The binder covered a surface of bacterial 1-deoxy-D-xylulose-5-phosphate synthase made up of a helix near the start of the chain, strands bearing aromatic side chains, and neighbouring loops rich in polar and charged residues. It was a nanobody of 124 residues that met this surface with all three CDR loops and part of its framework.

Target sequence: METDKSPEAFKLARSKIMYIEDKSEGIDGSARIGRVFFSKSGKTLYYRGRKFQSLKGRGFKANYFDVETGNHFWISGPRKDKNDRLHGGNQGVEIDQDVYEEYVEYTSS

Starting nanobody: QVQLQESGGGLVQPGGSLRLSCAASGRTYLTIVMGWFRQAPGKGREFVASIEVDEGSTDYTDSVKGRFTISRDNAKNTMYLQMNNLKPEDTATYYCARLDLVYTRYSQRLYDHWGQGTQVTVSS

A model of the two together, with the target as the first chain:
């Protein structure tokens, strides 16, 4: 089946719900479950107006950095057991409103 | 609000060349992808070419590969489509498009912005 190249195909950029933790203020930074968009190659991640690229293993409890500010983040697939935070457990993890139903379904399967 | 302005269309003979330009103005969002689409009379709008803003990756529909080149000038916030070896089947209205990621406090959405179109006619 030939892929449709309409304007809707332009909107088929990949996205996933992800766990996003801001490490810029230390290990107890804010954390969220949100929808992250990916470049075609997967090298650039987009979330909440920020662009991220891999630290390529060079971070301390962080795997991505904000390319505009240099701030370190931890960004990963959310765990089904909700134990995503590397420190302090899963309390204080906010769920973005636009992914709530998808996340609840994911963590309930 | 983002406004997109196309220019460079016109009438050319088969085998000729044109360069389309798309300038963006207005409010700046996080732009992920820019591209060109075209629509011939009585047909649906079809994808022509795209370029990812941050990585520069390009993509083309098969019928234009090797003849068309998409590029951008970051300093001028302008995108181009160089069209070489034009054929009658390239006749269409060409639209530039821009895919932006716009967010509120705790949600975000992709929005597409479109120009008004510029006519390209390839005829002897």
């Amino acid at each position: 089946m030939e892929t449709d190249k309409s304007p809707e195909a332009f909107k088929l950029a990949r996205s996933k719900i992800m766990y996003i933790e801001d490490k810029s203020e230390g290990i107890d930074g804010s954390a969220r479950i949100g929808r992250v968009f990916f470049s075609k190659s997967g090298k650039t991640l987009y979330y909440r107006g920020r662009k991220f690229q891999s630290l390529k293993g060079r971070g301390f409890k962080a795997n991505y950095f904000d390319v505009e500010t240099g701030n370190h983040f931890w960004i990963s697939g959310p765990r089904k057991d909700k134990n995503d935070r590397l420190h302090g457990g899963n309390q204080g993890v906010e769920i973005d409103q636009d992914v709530y139903e998808e996340y609840v379904e994911y963590t309930s399967s | 609000q983002v406004q997109l302005q196309e220019s460079g269309g016109g009438l050319v003979q088969p085998g000729g060349s044109l360069r389309l330009s798309c300038a963006a103005s207005g409010r700046t969002y996080l732009t992920i992808v820019m591209g060109w689409f075209r629509q011939a009379p009585g047909k649906g709008r079809e994808f022509v070419a795209s370029i990812e803003v941050d990585e520069g990756s390009t993509d083309y529909t098969d019928s234009v590969k090797g003849r068309f080149t998409i590029s951008r000038d970051n300093a001028k916030n302008t995108m181009y489509l160089q069209m070489n070896n034009l054929k009658p089947e390239d006749t269409a209205t060409y639209y530039c498009a821009r895919l932006d990621l716009v967010y509120t406090r705790y949600s975000q959405r992709l929005y597409d912005h479109w120009g008004q179109g510029t006519q390209v006619t390839v005829s002897s």

All structures and effects on binding were computed from predicted interfaces, and none was measured. Numbering runs sequentially along each chain, with no antibody scheme. Each mutant was made from the working design, meaning the best one up to that point, and compared with it.

## Mutant 1: positions 35 and 98

The swaps were G to N at position 35 in CDR1 and R to Q at position 98 in CDR3. Both old residues only grazed target F10. The mutant was predicted to engage the target about as strongly as the working design did. N35 and binder D112 now rested against F10 while binder V33 lost it, which suggested an even trade. Neither swap was kept.

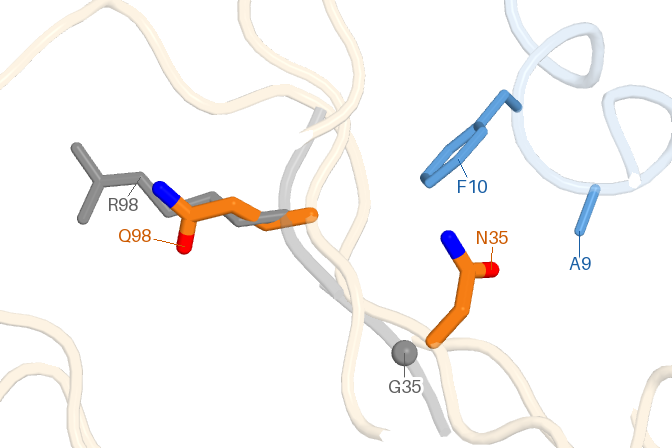
G to N at position 35 and R to Q at position 98 near target A9 and F10, with old side chains gray, new ones orange and target residues blue. Only one of the repeated predictions is pictured each time, with dashes for its possible hydrogen bonds; some don't hold up in repeat predictions, and the text doesn't count them.

## Mutant 2: positions 55 and 104

This mutant combined E to D at position 55 in CDR2 with T to N at position 104 in CDR3. E55 had hydrogen-bonded to target S39, S41 and T44, including the T44 backbone, while T104 had brushed target R48. Honestly, the prediction looked like a step backward. D55 held only S41, binder D54 lost its bond to target Y46, and N104 still just brushed R48. The lost bonds were the likelier cause, though this pair alone could not assign blame.

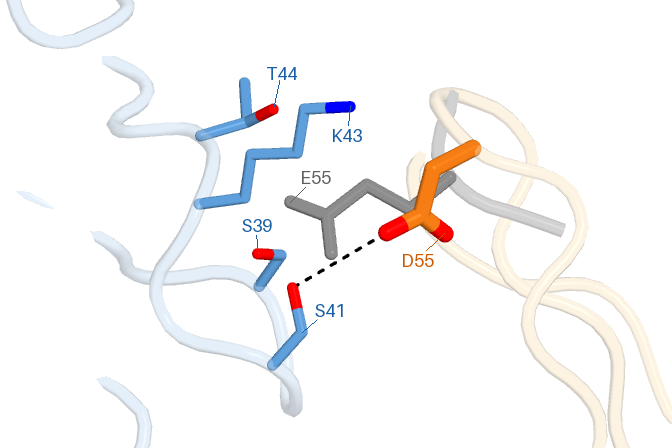
E to D at position 55, with target S39, S41, K43 and T44.

## Mutant 3: position 54

D to V at position 54 in CDR2 replaced a residue that hydrogen-bonded to target Y46 and formed a salt bridge with target K51. Had it been adopted, the target was expected to be held about equally tightly. V54 lay against target T44 and K51, so nonpolar contact apparently made up for the polar bonds. The working design stayed unchanged.

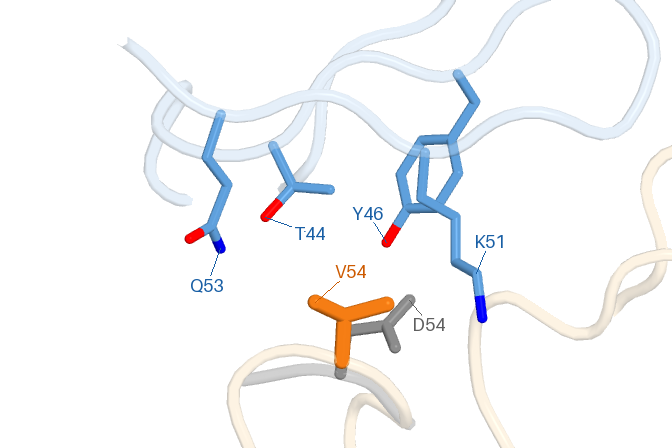
D to V at position 54, with target T44, Y46, K51 and Q53.

## Mutant 4: position 55

E to D at position 55 came alone here, shortening the side chain that bonded to target S39, S41 and T44. Against the working design, the mutant lost on predicted affinity. D55 again reached only S41, and binder D54 left target Y46 and K51 for a bond to T44. Since the charge was unchanged, glutamate's extra reach probably mattered.

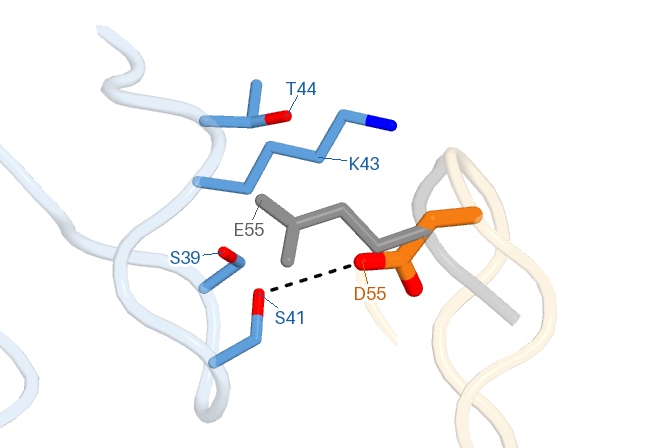
E to D at position 55, beside target S39, S41, K43 and T44.

## Mutant 5: position 32

I to S at position 32 in CDR1 changed a residue lying against target Y46. The binder bearing it was modelled as sticking worse than the working design. S32 still touched Y46, so no lost partner explained the result. A small polar side chain may simply have covered the ring less well.

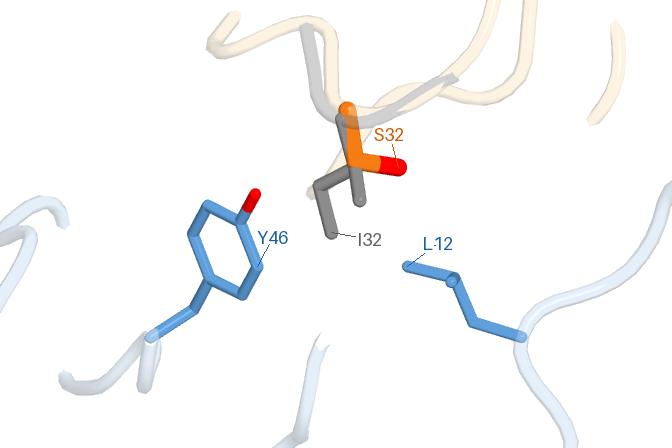
I to S at position 32, with target L12 and Y46.

## Mutant 6: position 98

R to E at position 98 reversed the charge of a residue that scarcely met target F10. The mutant was computed to engage the target about as strongly as the working design did, and was not kept. E98 stayed just as peripheral, which probably explained the tolerance. Binder F37 moved from target P7 to A9, and binder L99 picked up target P7 and L12.

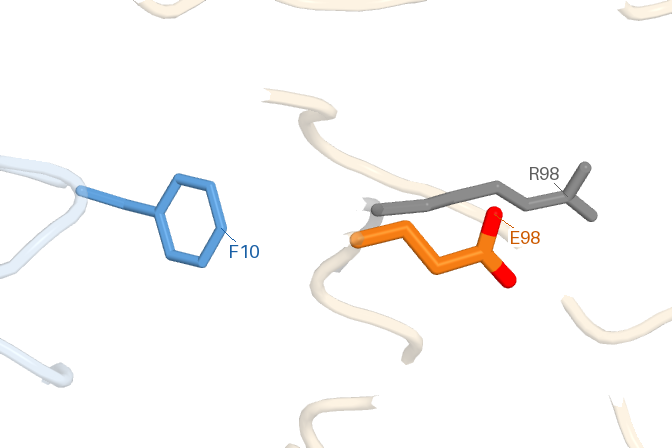
R to E at position 98, with target F10.

## Mutant 7: positions 99 and 107

CDR3 took two swaps, L to Y at position 99 and S to N at position 107. L99 had sat against target F10, and S107 against target D98. Frankly, the modelled result looked like a setback. Y99 kept F10 and added target K11, while N107 had no lasting contact. Either the bulkier ring or the loss of D98 could have been responsible.

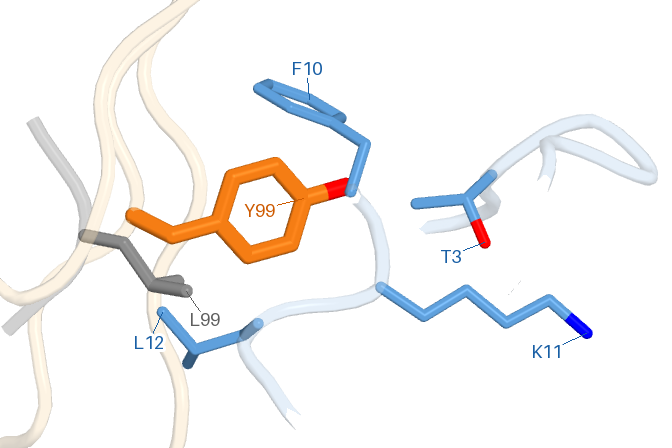
L to Y at position 99, with target T3, F10, K11 and L12.

## Mutant 8: position 54

D to Y at position 54 put an aromatic ring where aspartate had bonded to target Y46 and K51. With this swap adopted, the target was predicted to be held more tightly, and the mutant became the working design. Y54 spread over target T44, K51 and V67, and the backbone of binder T104 gained a bond to target R48. Valine had only tied, so the ring's longer reach, out to V67, plausibly made the difference.

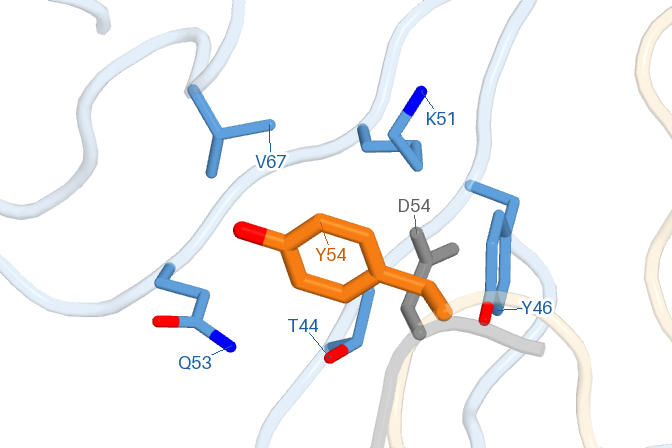
D to Y at position 54, with target T44, Y46, K51, Q53 and V67.

## Mutant 9: position 101

L to F at position 101 in CDR3 enlarged a residue nestled among target F37, Y46 and Y47. Against the working design, the mutant lost heavily on computed affinity. F101 kept those partners and added target G49, but binder T104 and Y106 lost their backbone bonds to target R48 and Q97, and binder S107 left target D98. The ring seemed to have pushed the loop out of place.

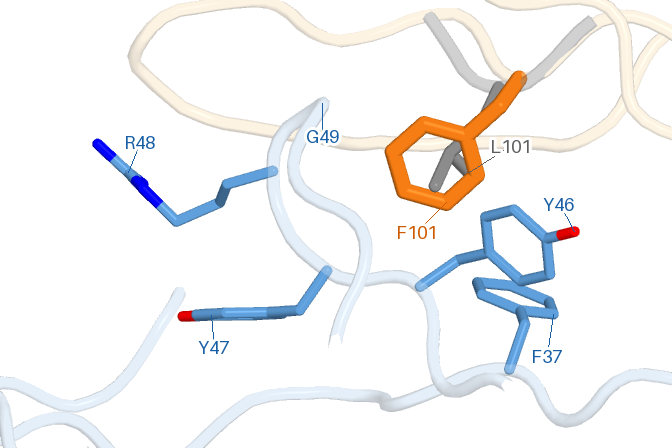
L to F at position 101, with target F37, Y46, Y47, R48 and G49.

## Mutant 10: position 33

V to K at position 33 in CDR1 replaced a residue touching target F10. The binder bearing it was predicted to stick better than the working design, and was carried forward. K33 still leaned on F10 and also hydrogen-bonded to the backbone of target F10 and L12. Lysine likely suited the spot because its long stem could cover the ring while its amine reached backbone carbonyls.

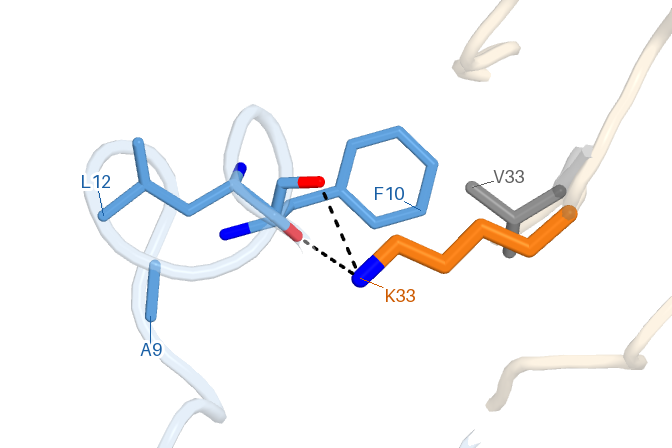
V to K at position 33, with target A9, F10 and L12.

## Mutant 11: position 104

T to N at position 104 came alone, at a residue that by then only skimmed target R48. The mutant was predicted to engage the target far less strongly than the working design did. It could not be placed reliably on the target, so no contacts were available to explain the drop.

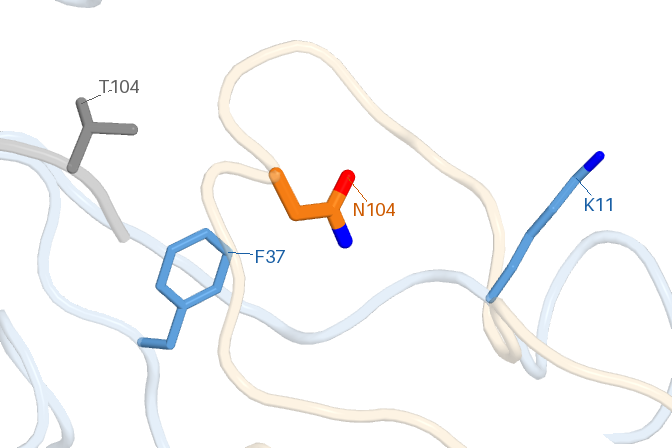
T to N at position 104, laid onto the earlier design's pose, with target K11 and F37.

## Mutant 12: position 55

E to D at position 55 returned, now alongside binder Y54 and K33. E55 had still been bonded to target S39, S41 and T44. Honestly, this looked like a long step backward in the prediction. No trustworthy binding arrangement emerged, although the earlier aspartate mutants pointed to insufficient reach.

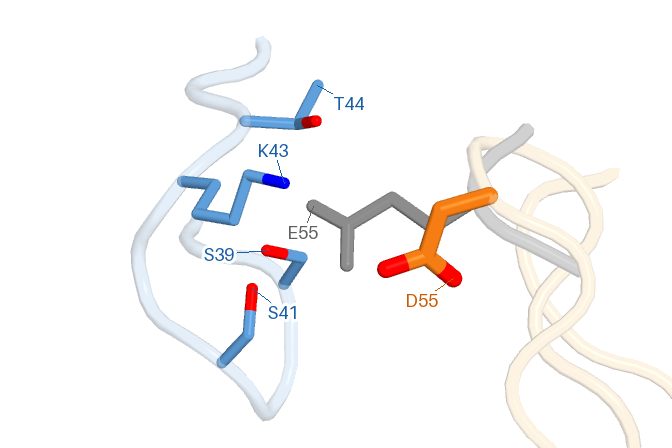
E to D at position 55, laid onto the earlier design's pose, with target S39, S41, K43 and T44.

## Mutant 13: position 31

T to P at position 31 in CDR1 altered a residue with no consistent target contact. Had it been adopted, the target was expected to be held far more weakly. The binder's placement became uncertain. Proline restricts the backbone and lacks an amide hydrogen, so it may have distorted the loop carrying binder I32 and K33.

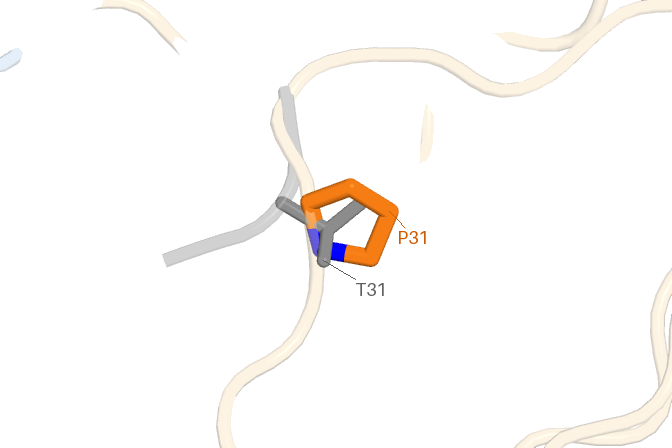
T to P at position 31, laid onto the earlier design's pose, with no target residue close enough to draw.

## Mutant 14: positions 104 and 110

T to S at position 104 was paired with L to Y at position 110 in CDR3. T104 had grazed target R48, and L110 had fitted against target L12, A13 and F37. Against the working design, the pair lost badly on predicted affinity. The S104 backbone bonded to R48 and binder F47 met target A9, but Y110 retained only target F37. A poorly fitting tyrosine was a plausible cause, though neither swap was tested alone.

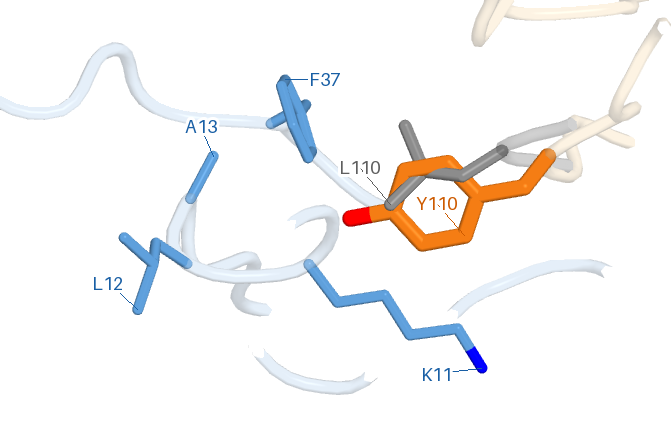
L to Y at position 110, with target K11, L12, A13 and F37.

## Mutant 15: positions 32 and 104

I to M at position 32 came with T to N at position 104. I32 had rested on target Y46, and T104 had hardly reached target R48. The binder bearing both was computed to stick better than the working design, and replaced it.

M32 spanned target A13 and Y46, the N104 backbone bonded to R48, and binder Y54 gained target Q53. Meanwhile binder L30 left target Y46 and G49, and binder E52 lost its bond to the backbone of target K40. Because N104 alone had fared much worse in the same background, methionine evidently changed the outcome, perhaps through its flexible reach. M32 was never tried alone, so whether N104 helped remained open.

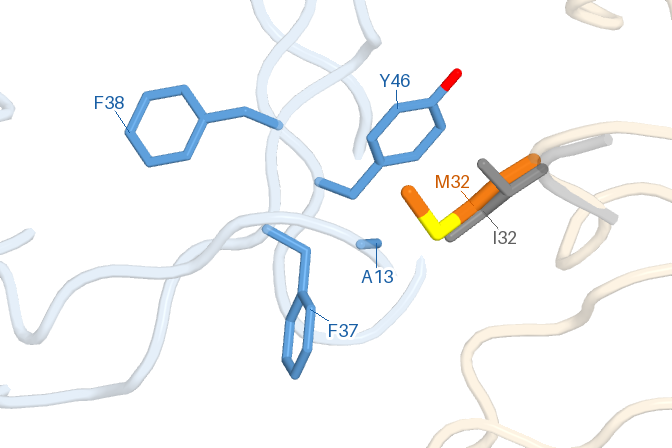
I to M at position 32, with target A13, F37, F38 and Y46.

## Mutant 16: position 33

K to T at position 33 removed the amine bonded to the backbone of target F10 and L12. The mutant was predicted to engage the target far less strongly than the working design did. T33 touched F10 without those bonds, the binder shifted, and its M32, Y54 and L99 lost target A13, Q53 and K11, respectively. Like valine, threonine was probably too short to anchor there.

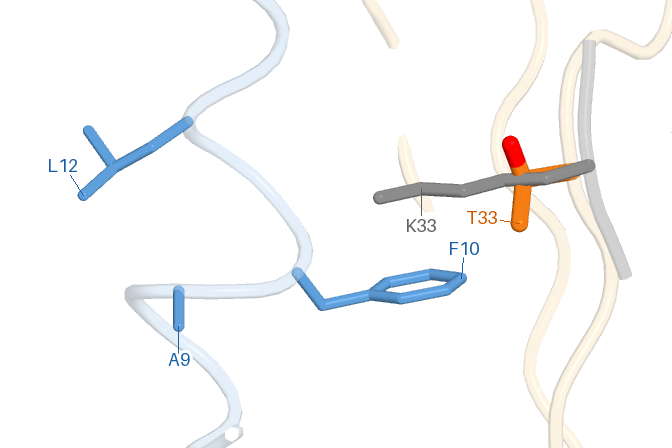
K to T at position 33, with target A9, F10 and L12.

## The final design

Mutant 15 was the best overall, with a confidently modelled interface and predicted binding far better than at the start. It carried I to M at position 32, V to K at position 33, D to Y at position 54 and T to N at position 104.

Final sequence: QVQLQESGGGLVQPGGSLRLSCAASGRTYLTMKMGWFRQAPGKGREFVASIEVYEGSTDYTDSVKGRFTISRDNAKNTMYLQMNNLKPEDTATYYCARLDLVYNRYSQRLYDHWGQGTQVTVSS

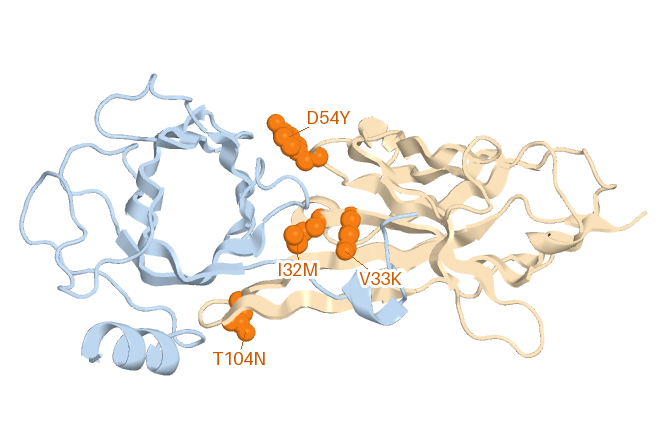
The whole final complex, with the target pale blue, the binder pale orange and side chains that differ from the start as orange spheres.

## What the target wanted

The predictions favored long polar side chains at two binder positions: lysine at 33 for the backbone of target F10 and L12, and glutamate at 55 for target S39, S41 and T44. They preferred tyrosine at 54, over target K51, Q53 and V67, and a sizeable nonpolar residue at 32 against target Y46, best as methionine accompanied by binder N104. Leucines at 101 and 110 suited the patch around target F37.

Other contacts were never varied. Binder Q108 bonded to target R35, R48 and D98, binder D59 formed a salt bridge with target K40, and framework F37 and W114 covered target P7.

Binder position 98 tolerated changes of charge. The predictions argued against shortening 33 or 55, serine at 32, proline at 31, phenylalanine at 101, and asparagine at 104 without M32. Tyrosine at 99 or 110 also looked worth avoiding, though each was seen only alongside another swap.